# Varying a nanobody against an EF-Tu C-terminal domain-containing protein

The starting design is a 118-residue nanobody (VHH) modelled against a *Paenibacillus* protein containing a translation elongation factor EFTu/EF1A C-terminal domain.

Target sequence: MKTVGTVKIYFLTADEGGQSIIPVGNFSIPIIFEEDRELINGLWSAVIEFHKSPNTQRDTTADLYLLFHEKEEAPNHLIKPGMKFELTTNRVIAKGIIETSKNK

Starting nanobody: QVQLQESGGGLVQAGGSLRLSCTTSGFTFRINEVSWFRQAPGEEREFVGRIIKILGTTRYADSVKGRFTISRDNAKNTFYLQMNSLKTEDTAVYYCAAYYVDEPDPYWGQGTQVTVSS

Predicted structure:
Amino acid sequence: MKTVGTVKIYFLTADEGGQSIIPVGNFSIPIIFEEDRELINGLWSAVIEFHKSPNTQRDTTADLYLLFHEKEEAPNHLIKPGMKFELTTNRVIAKGIIETSKNK
Amino acid sequence: QVQLQESGGGLVQAGGSLRLSCTTSGFTFRINEVSWFRQAPGEEREFVGRIIKILGTTRYADSVKGRFTISRDNAKNTFYLQMNSLKTEDTAVYYCAAYYVDEPDPYWGQGTQVTVSS
């Protein structure tokens, strides 16, 4: 079972603590869900698939799903409408919100 | 695979201090959390505390809160457990455990013995 969210994402500028160059292609990156900021469910990578590729905008839309969504422990249940999230490496590079979700 | 080695255990008098080290190697960039556990003879393994790397936050069991502190040195791939105001009930084998991003189960070290004498 694969839960896919439709998301709005904002990639932070370098001055905001993010990156000077934004991703242009689909990628995977650790995600922190607003409702699980203490990472009780662990830290998981999300796959970001841009609706418009190549991506040229800091404010953009994408599909989002967990890279290892097939694992029992993967928090697919957090991919739900209204969930805010951060995309992060050693620092937050983007913020977003899940608009809709669908099980596939 | 990540490899963990605890060190710094030993014999210490009650009220004393000891610093344990957990040195990590192999794929250390995937580690998000390091936790300390302890196990006394005949007891189940007990959570002591954790540090979440990406958040920089720590959490401690009530029994050690205020006495134990977890920290890290990224340059050395080492996590520390500073144990102050030690009590005889702190006597145990101490283990570090590392959790990778995208993996629910931790990797364990071999353990180091801490013995607190009265």
């Amino acid at each position: 079972m694969k839960t896919v969210g439709t998301v709005k994402i904002y990639f932070l500028t370098a001055d905001e603590g993010g990156q000077s160059i934004i991703p242009v292609g689909n990628f995977s990156i650790p995600i922190i869900f607003e409702e699980d900021r203490e990472l009780i469910n662990g830290l998981w990578s999300a796959v970001i698939e841009f609706h418009k590729s190549p991506n040229t905008q800091r404010d953009t839309t994408a599909d989002l799903y967990l890279l290892f969504h097939e694992k029992e422990e993967a928090p697919n249940h957090l991919i739900k409408p209204g969930m805010k999230f951060e995309l992060t490496t050693n620092r937050v590079i983007a913020k977003g919100i899940i608009e809709t979700s669908k099980n596939k | 695979q990540v490899q963990l080695q605890e060190s710094g255990g030993g014999l210490v008098q009650a009220g004393g201090s000891l610093r344990l080290s957990c040195t990590t190697s192999g794929f250390t960039f995937r580690i998000n959390e390091v936790s300390w556990f302890r196990q006394a003879p005949g007891e189940e393994r007990e959570f002591v505390g954790r540090i979440i790397k990406i958040l920089g936050t720590t959490r401690y069991a009530d029994s050690v809160k205020g006495r134990f502190t977890i920290s890290r040195d990224n340059a050395k791939n080492t996590f520390y457990l500073q144990m102050n105001s030690l009590k005889t009930e702190d006597t145990a084998v101490y283990y570090c455990a590392a959790y990778y991003v995208d993996e629910p189960d931790p990797y364990w070290g071999q353990g180091t013995q801490v013995t607190v004498s009265s």

All structures and outcomes here are computed, so they are plausible estimates and not measurements. Numbering runs sequentially along each chain, without an antibody scheme.

All three binding loops meet the target. In CDR1, N32 rests against target L43. In CDR2, R50 hydrogen-bonds to the backbone of target E38, while I52, I54 and L55 cover a patch formed by target I32, L39, L43, T88 and T89. In CDR3, V101 touches target L43, D102 lies along target L43 to S45, and P104 meets target E73.

## D102N

Binder D102 makes a backbone-to-backbone hydrogen bond with target L43 and lies against W44, S45 and F68. It also hydrogen-bonds to the backbone and side chain of S45, and through its own backbone to K71. With asparagine here, the mutant ranks far worse.

It cannot be placed reliably on the target. Asparagine keeps the shape but loses the charge and replaces an acceptor oxygen with a donor group, which probably upsets the bonds to S45.

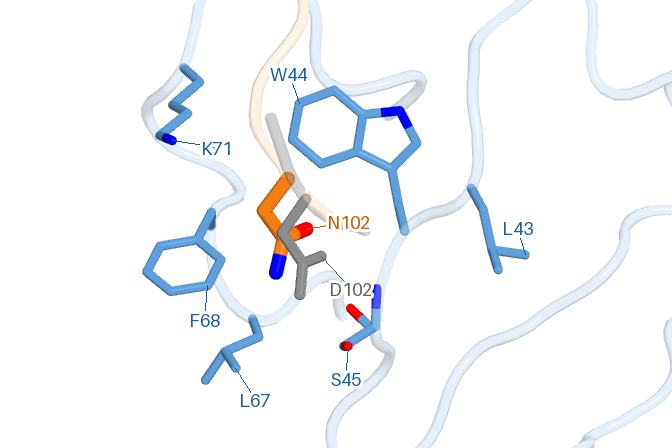
D102N laid onto the earlier pose near target L43, W44, S45, F68 and K71, with the old side chain gray, the new one orange and target residues blue. These views use one predicted model apiece and draw its polar contacts as dashes; the description keeps to bonds found in a majority of the models.

## D102L

Leucine replaces the same aspartate beside target W44 and S45. Predicted affinity decreases sharply, and no dependable pose emerges. A hydrocarbon side chain would presumably leave the polar groups of S45 without a partner.

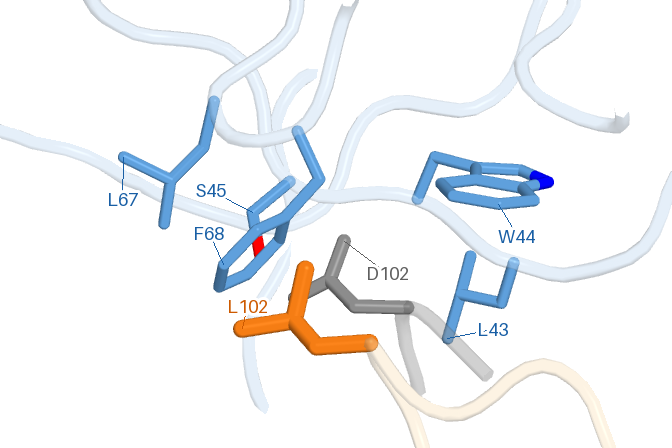
D102L laid onto the earlier pose, with target L43, W44, S45, L67 and F68.

## R50S

Binder R50, which reaches from CDR2 to the backbone of target E38, becomes serine. This mutant is expected to be a much weaker binder. Its placement is uncertain, but serine is likely too short to span the gap and offers no positive charge to the acidic E38.

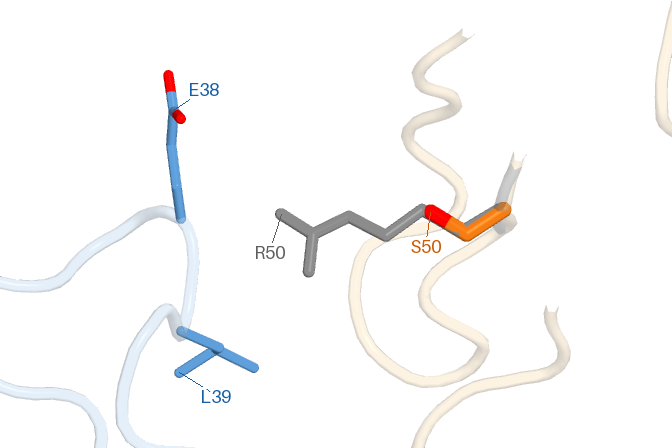
R50S laid onto the earlier pose, with target E38 and L39.

## P104L

In CDR3, leucine replaces the proline that touches target E73. The ranking is essentially unchanged, and the swap is not kept. Leucine retains E73 and also reaches target N41, so an extra contact does not necessarily bring a gain.

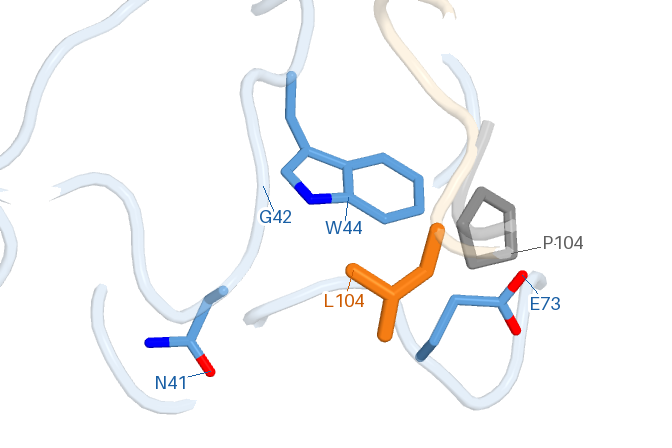
P104L beside target N41, G42, W44 and E73.

## L55E

Binder L55 leans on target I32, and this swap makes it glutamate. The modelled interface deteriorates, leaving no trustworthy pose. A carboxylate is probably a poor neighbour for nonpolar I32, and target E38 nearby may repel it.

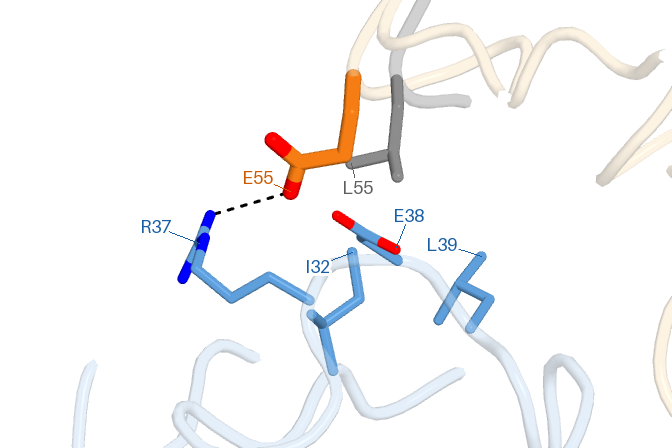
L55E with target I32, R37, E38 and L39.

## V101I

Binder V101, which sits against target L43, grows by one carbon to isoleucine. Predicted affinity increases, making this the best design so far. I101 keeps L43 and extends to target P30, plausibly burying more nonpolar surface while preserving valine's branched shape.

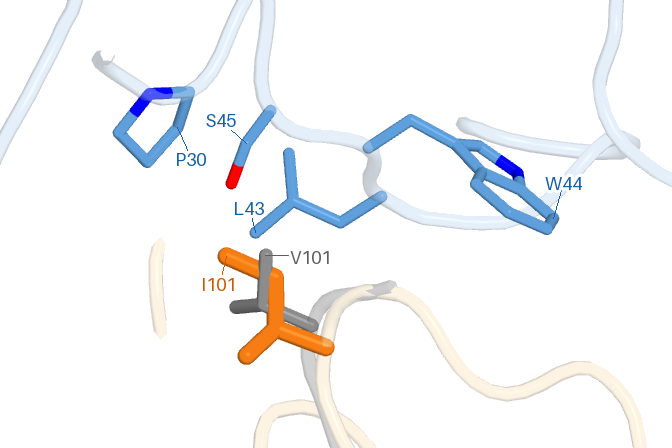
V101I with target P30, L43, W44 and S45.

## I54V and P104L

Two swaps are made on the V101I design. Binder I54, touching target L43, T88 and T89, becomes valine, and P104, touching target E73, becomes leucine. The mutant ranks far worse.

V54 trades T89 for target I32, while L104 stays on E73. Elsewhere, binder R50 gains a salt bridge to target E38, and binder I52 loses target L39. Disturbed CDR2 packing may be the cost, but this mutant alone cannot assign it to either swap.

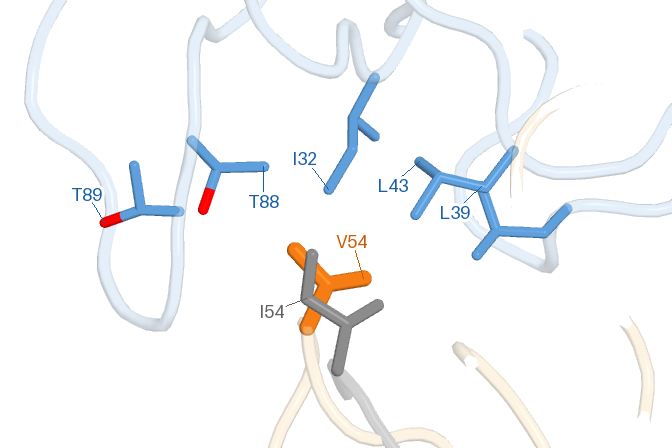
The I54V swap of the pair, with target I32, L39, L43, T88 and T89.

## P104W

Tryptophan takes the place of binder P104, next to target E73. Predicted affinity decreases steeply, and the nanobody finds no convincing position. Since leucine is tolerated here in the starting design, the bulk of the indole is a likelier cause than the loss of proline alone.

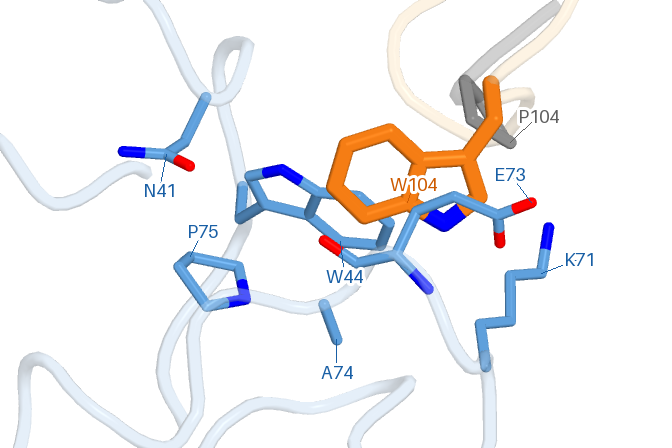
P104W laid onto the earlier pose, with target N41, W44, K71, E73, A74 and P75.

## I54V

Binder I54, on target L43, T88 and T89, is shortened to valine with P104 left in place. The mutant ranks about level with the best design so far and is not carried forward.

V54 touches target I32 and L43 but neither threonine, and binder I101 loses target P30. Valine is thus tolerated alone, which suggests that the earlier pair suffers from adding P104L in this background. The contacts do not clearly show why.

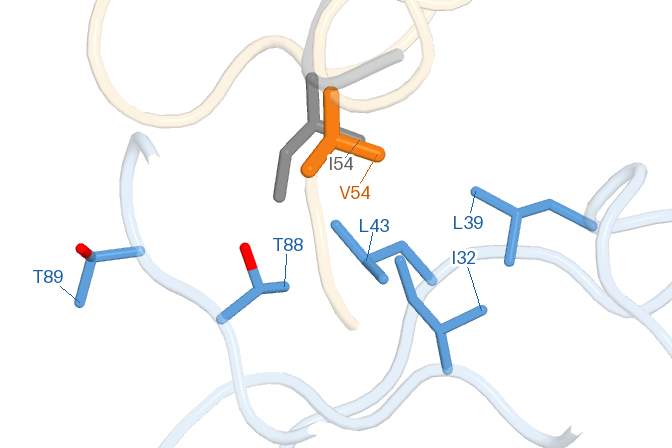
I54V with target I32, L39, L43, T88 and T89.

## I54T

The same isoleucine, against target L43 and the two threonines, now becomes threonine. The modelled interface deteriorates badly, with no reliable pose to inspect. Threonine is about the size of valine, so the likely problem is its hydroxyl in a largely nonpolar patch.

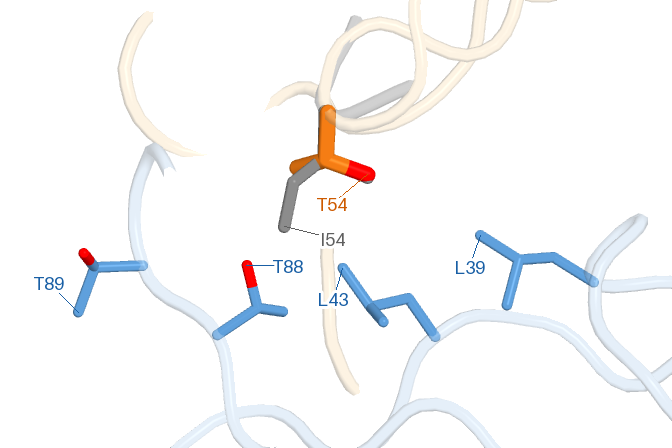
I54T with target L39, L43, T88 and T89.

## I54L

Leucine at binder position 54 keeps the volume that covers target L43, T88 and T89 but moves the branch point. This mutant is expected to be a weaker binder.

L54 holds L43 and exchanges the threonines for target N90, while binder I101 slips off target P30. The position seems to prefer a nonpolar side chain that branches near the backbone, as isoleucine and valine do.

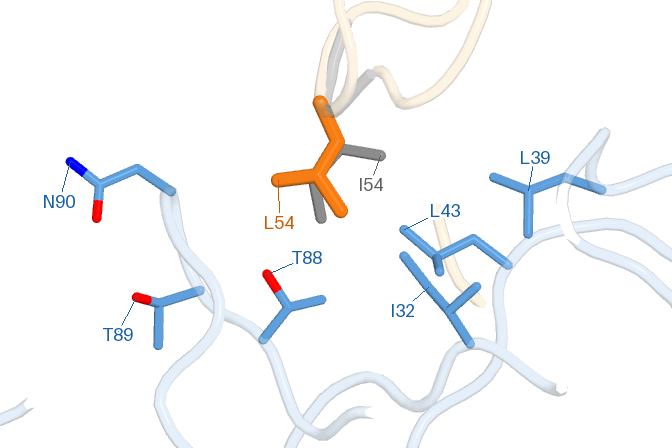
I54L with target I32, L39, L43, T88, T89 and N90.

## E33K and I101V

Binder E33 in CDR1, which has no consistent target contact, becomes lysine. Meanwhile I101, on target P30 and L43, returns to valine. The modelled interface improves, and both swaps are carried forward.

K33 hydrogen-bonds to the backbone of target L39, and V101 touches only L43. Binder R50 exchanges its backbone bond to target E38 for a salt bridge, binder I52 gains E38, and binder N32 gains L39. Binder I54 and L55 lose target L43 and L39, respectively.

This design differs from the start only by E33K, so that swap accounts for its advantage over the start. Reversing the charge probably suits the acidic surroundings of target E38.

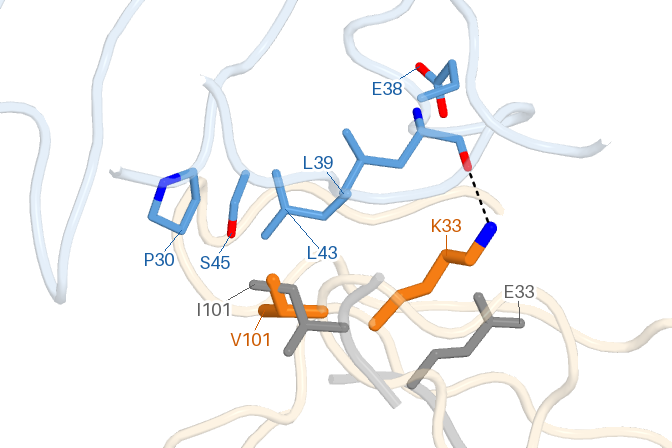
E33K and I101V with target P30, E38, L39, L43 and S45.

## N32V and K33Y

Binder N32, now against target L39 and L43, becomes valine, and K33, bonded to the L39 backbone, becomes tyrosine. Predicted affinity decreases greatly.

V32 reaches only L43, and Y33 lies on L39 without the hydrogen bond. Binder L55 also loses target R37, and binder V101 loses L43. Both the lost charge and the thinner packing may matter, and the two swaps cannot be separated.

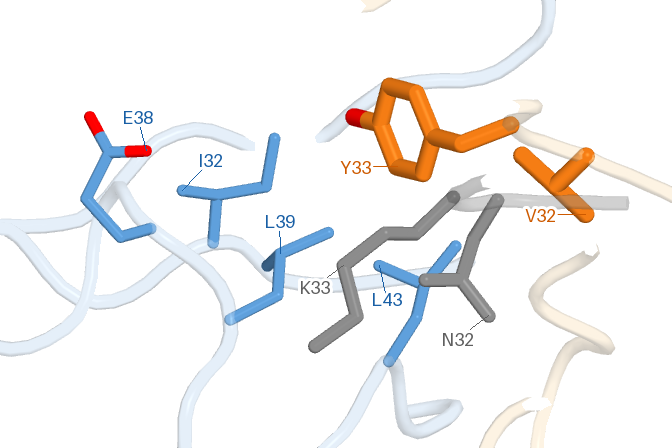
N32V and K33Y with target I32, E38, L39 and L43.

## D102I

Binder D102, still hydrogen-bonded to target L43, S45 and K71, is changed to isoleucine. The result ranks far worse and has no well-defined pose. As with leucine, the likely reason is a side chain unable to hydrogen-bond with S45.

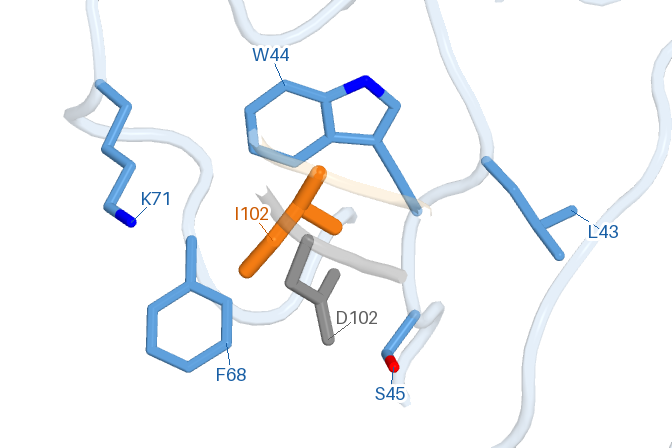
D102I laid onto the earlier pose, with target L43, W44, S45, F68 and K71.

## I52W and L55R

In CDR2, I52 touches target E38 and L39, and L55 touches target I32 and R37. They become tryptophan and arginine, respectively. The mutant is expected to be a far weaker binder.

The nanobody shifts, putting W52 on target I32 and R55 on target N90, and binder N32 loses target L39. The larger pair apparently does not fit the original arrangement, though either swap could be responsible.

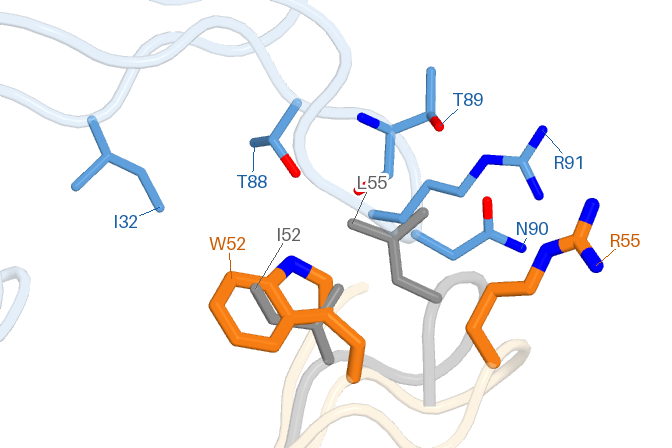
I52W and L55R, with the old binder laid onto the new pose near target I32, T88, T89, N90 and R91.

## N32Y

Tyrosine replaces binder N32 over target L39 and L43. Predicted affinity increases, and this becomes the best design so far.

Y32 keeps both leucines and adds target G42, so its ring probably covers this loop more fully. Binder K33 loses its bond to L39 and binder L55 leaves target R37, suggesting that neither contact is essential.

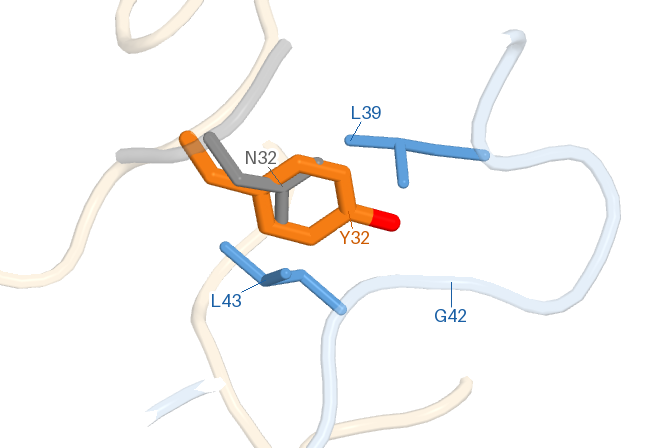
N32Y with target L39, G42 and L43.

## D102S

On the N32Y design, serine replaces binder D102 in its network with target L43, W44, S45, F68 and K71. The mutant ranks worse.

S102 keeps the backbone-mediated bonds to L43, S45 and K71 and still touches W44 and F68, but loses the packing and side-chain bond with S45. Binder V101 gains target W44, while binder I52 loses target E38. A small hydroxyl seems to do only part of the carboxylate's job.

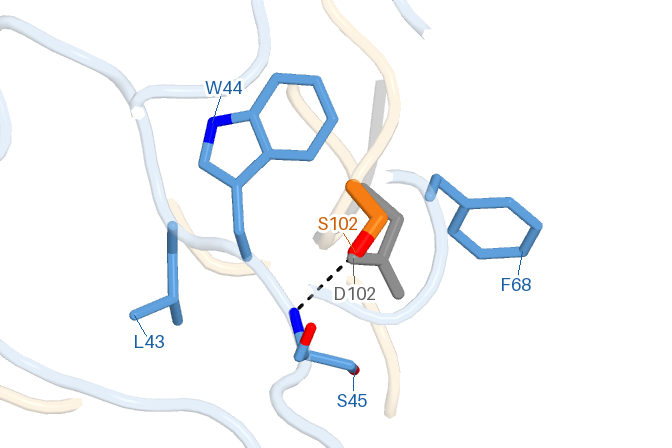
D102S with target L43, W44, S45 and F68.

## The best design and what the target favors

The best design overall is the start with N32Y and E33K. It ranks far better than the start, and its interface is predicted with confidence.

Final sequence: QVQLQESGGGLVQAGGSLRLSCTTSGFTFRIYKVSWFRQAPGEEREFVGRIIKILGTTRYADSVKGRFTISRDNAKNTFYLQMNSLKTEDTAVYYCAAYYVDEPDPYWGQGTQVTVSS

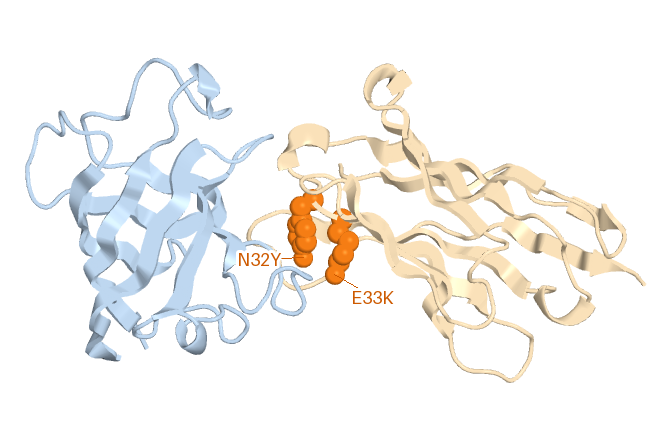
The final complex, with the target pale blue, the binder pale orange and the side chains that differ from the start as orange spheres.

The predictions favor two polar anchors on the binder: D102 against the target strand at S45, and R50 against target E38. Every replacement tried at either ranks worse, even the similarly shaped asparagine at 102. Lysine is preferred to glutamate at binder position 33, probably for its charge more than for any one bond.

Around these anchors, they favor well-fitted packing. That means tyrosine at binder position 32 over target L39, G42 and L43, isoleucine at 52, and isoleucine or valine at 54 and 101. Leucine at 55 and proline at 104 are reasonable to keep.

They disfavor a hydroxyl or shifted branching at 54, an acid at 55, tryptophan at 104, and the pairs I52W with L55R and N32V with K33Y. Combinations need their own check, since I54V and P104L each look harmless alone yet sharply lower predicted affinity together.